Engineer: The target is a putative restriction endonuclease domain-containing protein from Gemmataceae, possibly just one domain of it.

Target sequence: MSTTATPKLMTAEEFLALPEDGVERWLIRGELREKRDTDMTRRNKPHSITEARLATRLGAWLATQPEPRGEVVCGEAGFILRRDPNTTAGVDVAVITAAQADQATDTTMIEGPPILIAEVLSPHDTQEEVADRVNEYLACGTPVVWVVSTYFRTVTVHRSGAAPVALDARDTLTGDPELPGFSCPVADLFR

Starting antibody Fv, numbered sequentially along each chain: VH: EVQLVESGGGLVQPGGSLRLSCVASGLTGEPRPMSWVRQAPGKGLEWVSAIGRRGISTYYSDSVKGRFTISRDSSMNTLYLQMDSLRVEDTAVYFCARDSPLSRPRRRLRGLVLEYWGQGTLVTVSS VL: QSVVTQPPSVSAAPGQKVTISCSGGSFNIGVSDVSWYQQLPGTAPKLLIYDNSERPSGIPDRFSGSKSGTSATLDITGLQTGDEADYYCGTWDYRLSAYVFGGGTKLTVL

Analyst: Every structure and binding outcome here comes from computation, not measurement.

Engineer: I'll prefix heavy-chain residues H: and light-chain residues L:, leaving the target's bare. After S to I at position L:26, does the antibody bind more or less avidly?

Analyst: Less avidly, the prediction suggests. L:S26, in CDR-L1, only grazes E13, and the mutant has no reliable placement on the target. A greasy, branched side chain may suit this acidic edge poorly. The starting design remains our reference.

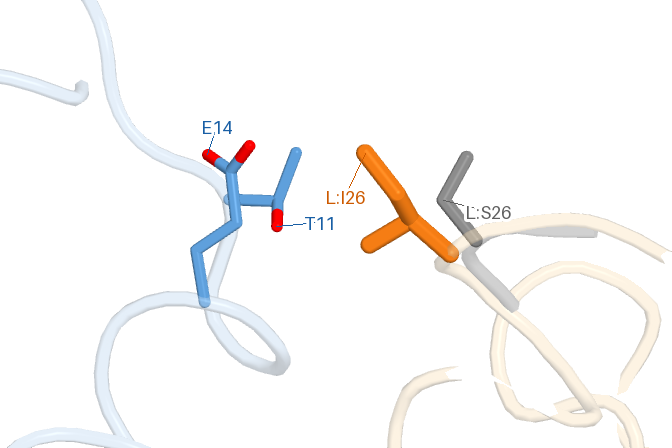
S to I at position L:26 near T11 and E14, with the old side chain gray, the new one orange and target residues blue. These views use one predicted model apiece and draw its polar contacts as dashes; the description keeps to bonds found in a majority of the models.

Engineer: What does G to T at position H:55 do to complex formation?

Analyst: It is predicted to be disfavoured. H:G55, in CDR-H2, hydrogen bonds to D102 through its backbone; with threonine, the binding arrangement becomes uncertain. Glycine allows backbone angles that other residues resist, and this loop may need them.

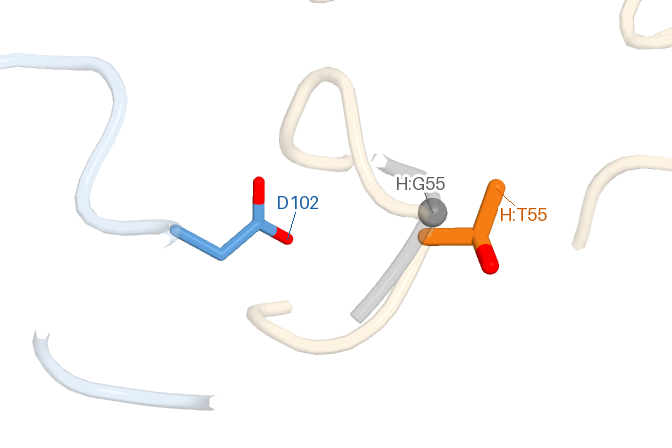
G to T at position H:55, with D102.

Engineer: If a mutant with W to Q at position L:92 were built, would it beat the reference?

Analyst: Probably not; it is predicted to fall short. L:W92, in CDR-L3, rests against T105 in a target loop. The mutant yields no trustworthy complex, perhaps because a flexible amide cannot replace that broad ring.

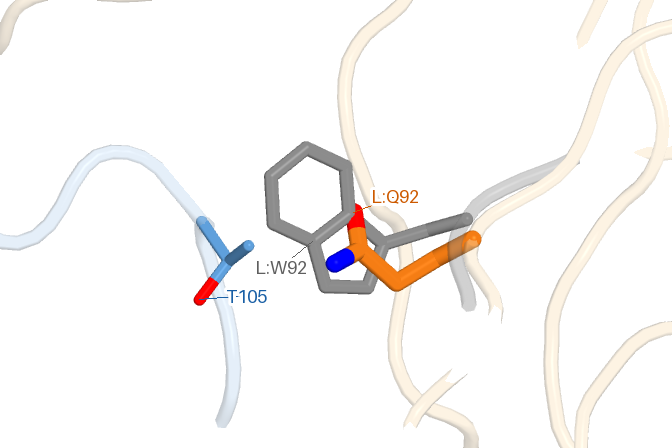
W to Q at position L:92, with T105.

Engineer: I'm deciding whether to order R to P at position H:54. Does it bind better or worse?

Analyst: Worse; predicted binding drops. H:R54 forms a salt bridge with E71, leans on D102 and hydrogen bonds to it through the backbone. The mutant cannot be placed with confidence. Proline lacks both the charge and the backbone NH, and either loss could matter.

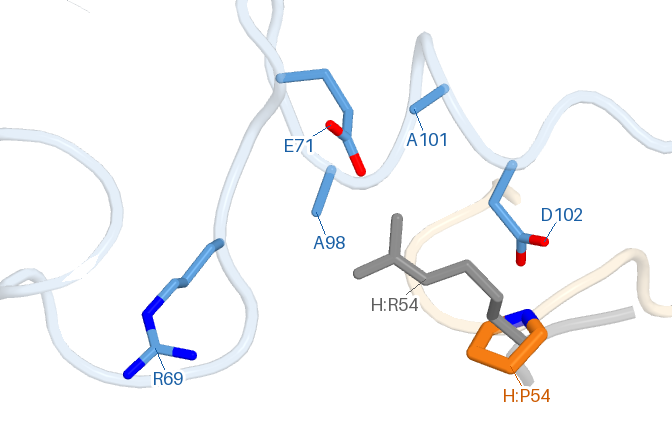
R to P at position H:54, laid onto the reference pose near E71 and D102.

Engineer: Is binding more or less avid after Y to N at position L:94?

Analyst: Apparently neither; predicted binding looks unchanged. Asparagine touches E13 as the tyrosine does, though H:L109 loses contact with L16. The ring seems dispensable at this CDR-L3 position in this design, but the reference keeps it.

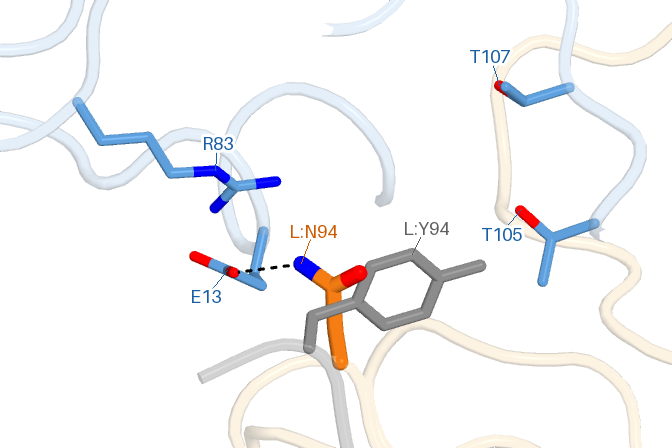
Y to N at position L:94, with E13, R83, T105 and T107.

Engineer: Predict the effect of Y to F at position H:59 on complex formation.

Analyst: The complex is expected to be disfavoured. H:Y59, in CDR-H2, lies against A104 and hydrogen bonds to its backbone. Phenylalanine removes only the hydroxyl, yet the modelled placement becomes unreliable, which suggests that bond matters.

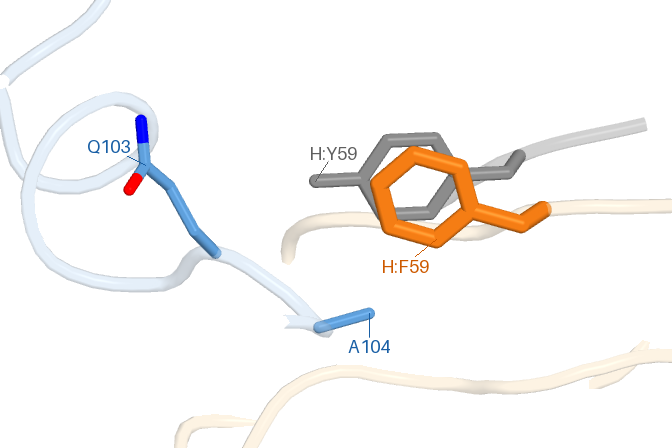
Y to F at position H:59, with Q103 and A104.

Engineer: Would S to D at position H:57 outdo the reference?

Analyst: Probably not; it is modelled as weaker. H:S57 hydrogen bonds to the backbone of A99, sits against D102 and bonds to that residue through its own backbone. No dependable complex emerges with aspartate, plausibly because it brings a negative charge beside D102.

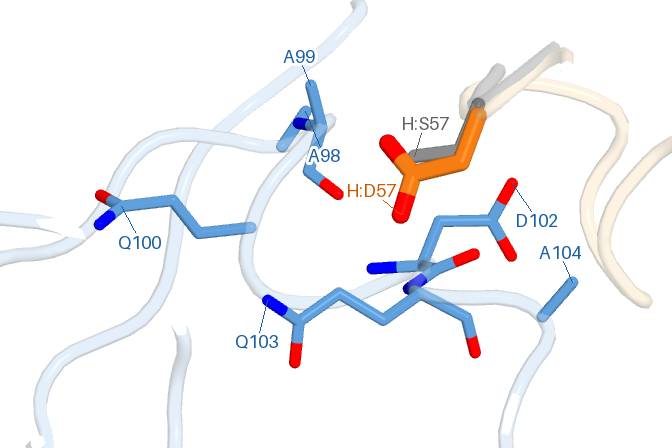
S to D at position H:57, laid onto the reference pose near A99 and D102.

Engineer: Suppose I order G to D at position H:52. Better or worse?

Analyst: Worse, by prediction. H:G52, in CDR-H2, just brushes D102 and A104, and the mutant's position on the target is unresolved. There may be little room for a side chain, particularly one that repels D102.

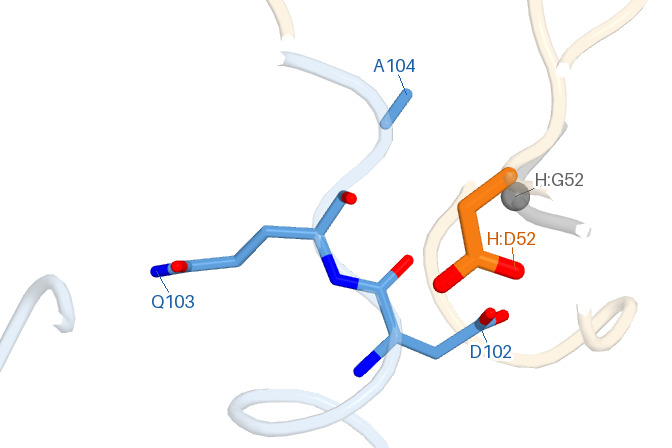
G to D at position H:52, laid onto the reference pose near D102, Q103 and A104.

Engineer: With S to H at position L:26, is binding more or less avid?

Analyst: Less avid, the prediction indicates. The serine's slight touch on E13 again gives way to an uncertain complex. Polar histidine and nonpolar isoleucine both do worse, so size may be the common problem, although so faint a contact explains little.

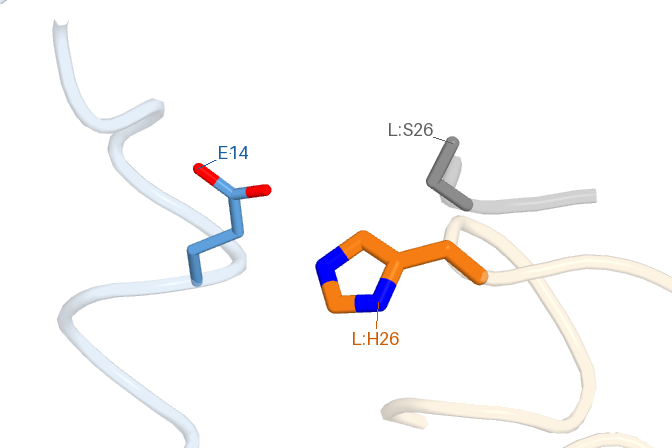
S to H at position L:26, with E14.

Engineer: How does L to I at position H:112 affect complex formation?

Analyst: It is predicted to be unaffected. H:L112, in CDR-H3, nestles against A104, while isoleucine scarcely reaches it. A snug fit here seems unnecessary. The reference stays as it is.

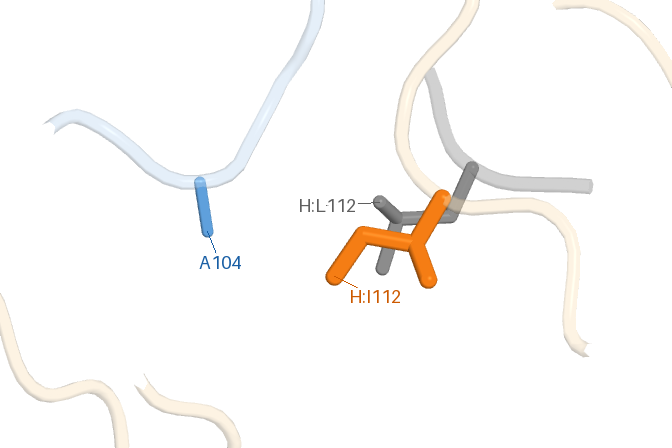
L to I at position H:112, with A104.

Engineer: If R to N at position H:110 were built, would it beat the reference?

Analyst: Most likely yes, going by the prediction. H:R110, in CDR-H3, presses against D106, which asparagine only skims. Elsewhere, L:K67 gains a salt bridge with E13, L:F27 meets D84, and H:S57 trades its hydrogen bond with A99 for simple contact. The shorter side chain may let the antibody settle differently. This mutant becomes the reference.

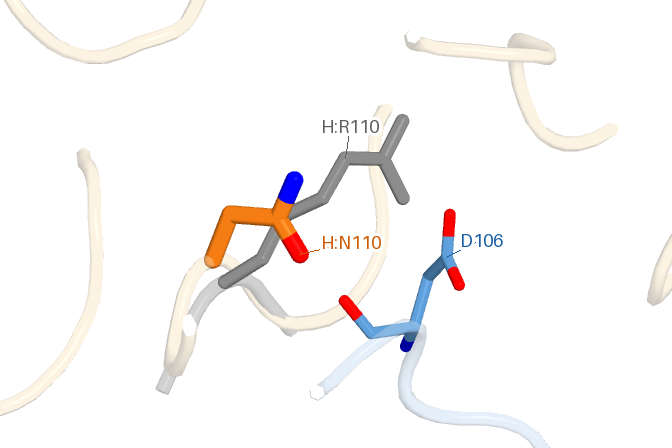
R to N at position H:110 near D106, with the earlier binder laid onto the new pose.

Engineer: Should I expect better or worse binding if I order G to S at position H:55?

Analyst: Far worse; predicted binding drops steeply. The glycine's backbone bonds to D102, and the serine mutant finds no convincing placement. Since both threonine and the smaller serine do poorly, I infer that this spot accommodates side chains badly.

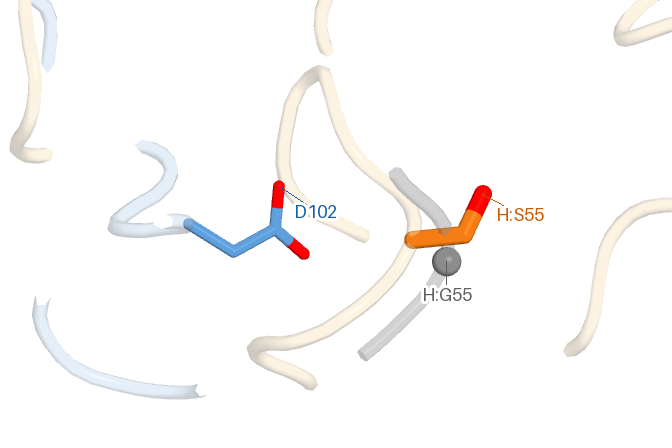
G to S at position H:55, laid onto the reference pose near D102.

Engineer: After S to A at position H:57, does it bind more or less avidly?

Analyst: Neither, apparently; the modelled strength is about the same. Alanine keeps the contacts with A99 and D102 and the backbone bond to D102. The serine hydroxyl makes no bond to the target in this reference, so removing it may cost little. The edit is not adopted here.

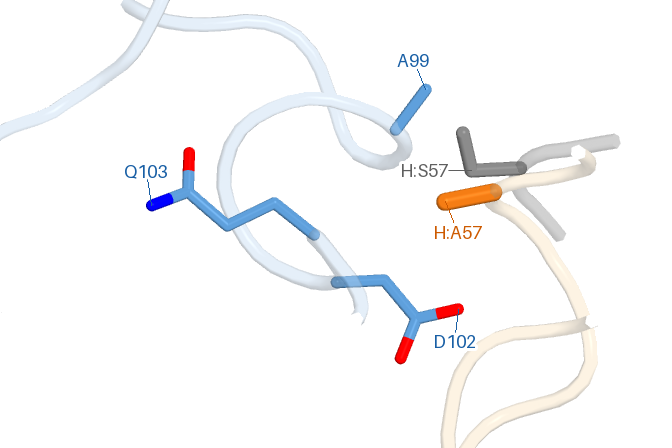
S to A at position H:57, with A99, D102 and Q103.

Engineer: What is the outcome of L to Y at position H:102 for complex formation?

Analyst: No real change is predicted. H:L102, in CDR-H3, has no persistent target contact. Tyrosine just reaches D106, while the salt bridge from L:K67 to E13 disappears. The reference is unchanged.

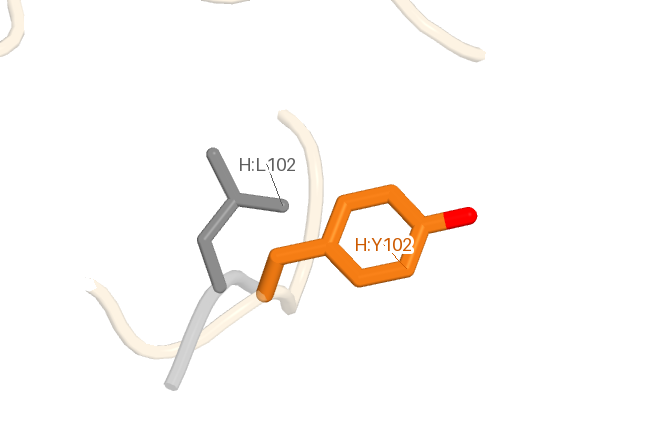
L to Y at position H:102, with the earlier binder laid onto the new pose.

Engineer: Would a mutant with V to A at position L:31 and P to L at position L:56 beat the reference?

Analyst: Most likely, yes; predicted binding improves. L:V31, in CDR-L1, rests on T11, whereas alanine lightly touches R83. Neither residue at L:56, in CDR-L2, holds a contact with the target. L:F27 gains contact with R83, and H:L109 gains E13 but loses T107. Trimming the valine might permit this shift, but the edits cannot be credited separately. Both enter the reference.

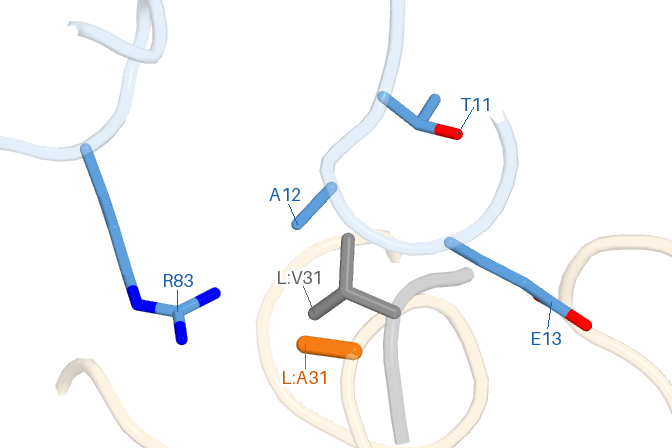
V to A at position L:31, with T11, A12, E13 and R83.

Engineer: On this background, I'm considering ordering S to A at position H:57. Better or worse?

Analyst: Better; binding is predicted to improve. In this reference the serine again hydrogen bonds to the backbone of A99. Alanine replaces that with nonpolar contact and keeps its hold on D102. A methyl group may suit A99, but the contacts don't fully explain why the same edit is neutral on the earlier background. This time it carries forward.

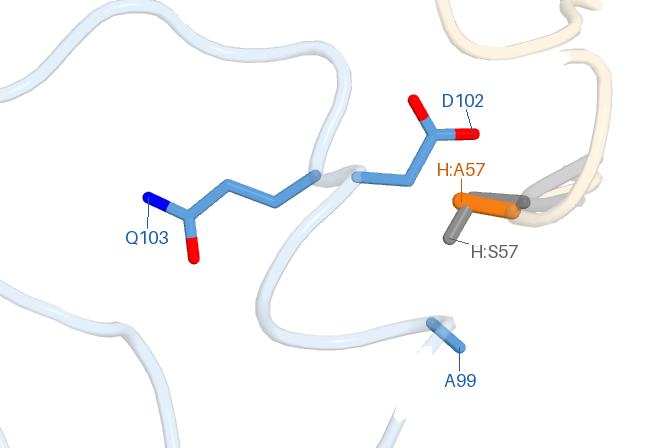
S to A at position H:57, beside A99, D102 and Q103.

Engineer: Take D to A at position H:99, L to Y at position H:102 and F to Q at position L:27 together. More or less avid?

Analyst: More avid, according to the prediction. H:99, in CDR-H3, makes no steady target contact either way, H:Y102 grazes D106, and L:Q27 gives up the phenylalanine's contacts with R83 and D84. Meanwhile, H:G111 gains a backbone-to-backbone hydrogen bond with D106, and L:Y94 leaves E111 to touch and hydrogen bond with D84. H:L112 loses contact with A104.

The new hydrogen bonds may account for the gain, but no single edit can claim it; the tyrosine alone is neutral on an earlier background. All three are kept.

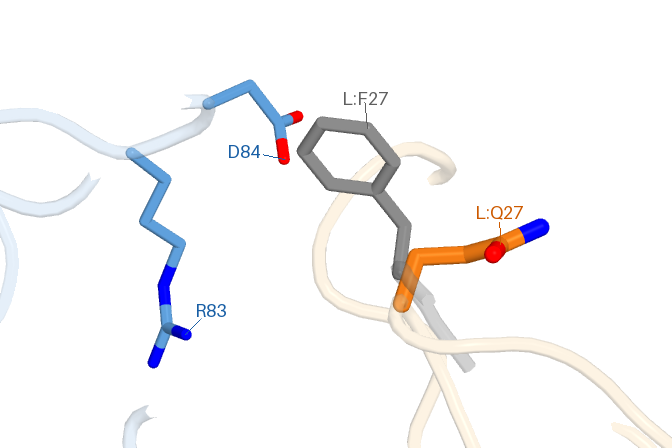
F to Q at position L:27, with R83 and D84.

Engineer: Which design comes out best overall?

Analyst: That last mutant, which has a confidently modelled interface and is predicted to bind far better than the start. It carries H:A57, H:A99, H:Y102, H:N110, L:Q27, L:A31 and L:L56.

Its sequence: VH: EVQLVESGGGLVQPGGSLRLSCVASGLTGEPRPMSWVRQAPGKGLEWVSAIGRRGIATYYSDSVKGRFTISRDSSMNTLYLQMDSLRVEDTAVYFCARASPYSRPRRRLNGLVLEYWGQGTLVTVSS VL: QSVVTQPPSVSAAPGQKVTISCSGGSQNIGASDVSWYQQLPGTAPKLLIYDNSERLSGIPDRFSGSKSGTSATLDITGLQTGDEADYYCGTWDYRLSAYVFGGGTKLTVL

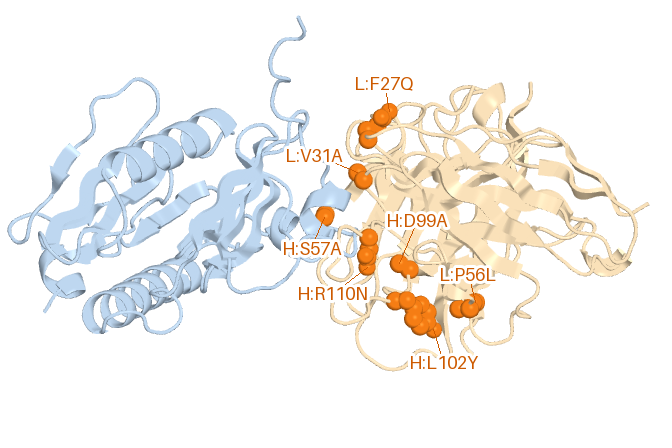
The whole final complex, with the target pale blue, the binder pale orange and side chains that differ from the start as orange spheres.

Engineer: So what does this target want from a binder?

Analyst: Above all, the predictions favour a CDR-H2 whose backbone, from H:R53 to H:A57, hydrogen bonds to D102 at the end of a target helix. They favour glycine at H:52 and H:55, arginine at H:54 to pair with E71, and a small, uncharged residue at H:57. Nonpolar H:I56 covers P68, A98 and A99, and H:59 appears to need tyrosine's hydroxyl for the backbone of A104.

Along the following target loop, they favour tryptophan at L:92 against T105, and asparagine over arginine at H:110. In the final model, H:R108, H:N110 and H:G111 form backbone bonds with T108 and D106, while H:L109 sits against A12, L16, I80 and T107. L:K67 pairs with E13, and L:R95 and L:Y94 engage D84, though those basic residues and H:L109 are never varied.

The predictions argue against acidic side chains near D102, proline at H:54, replacing either CDR-H2 glycine and adding bulk at L:26. They tolerate the changes tried singly at H:102, H:112 and L:94, though an edit's effect can depend on its background.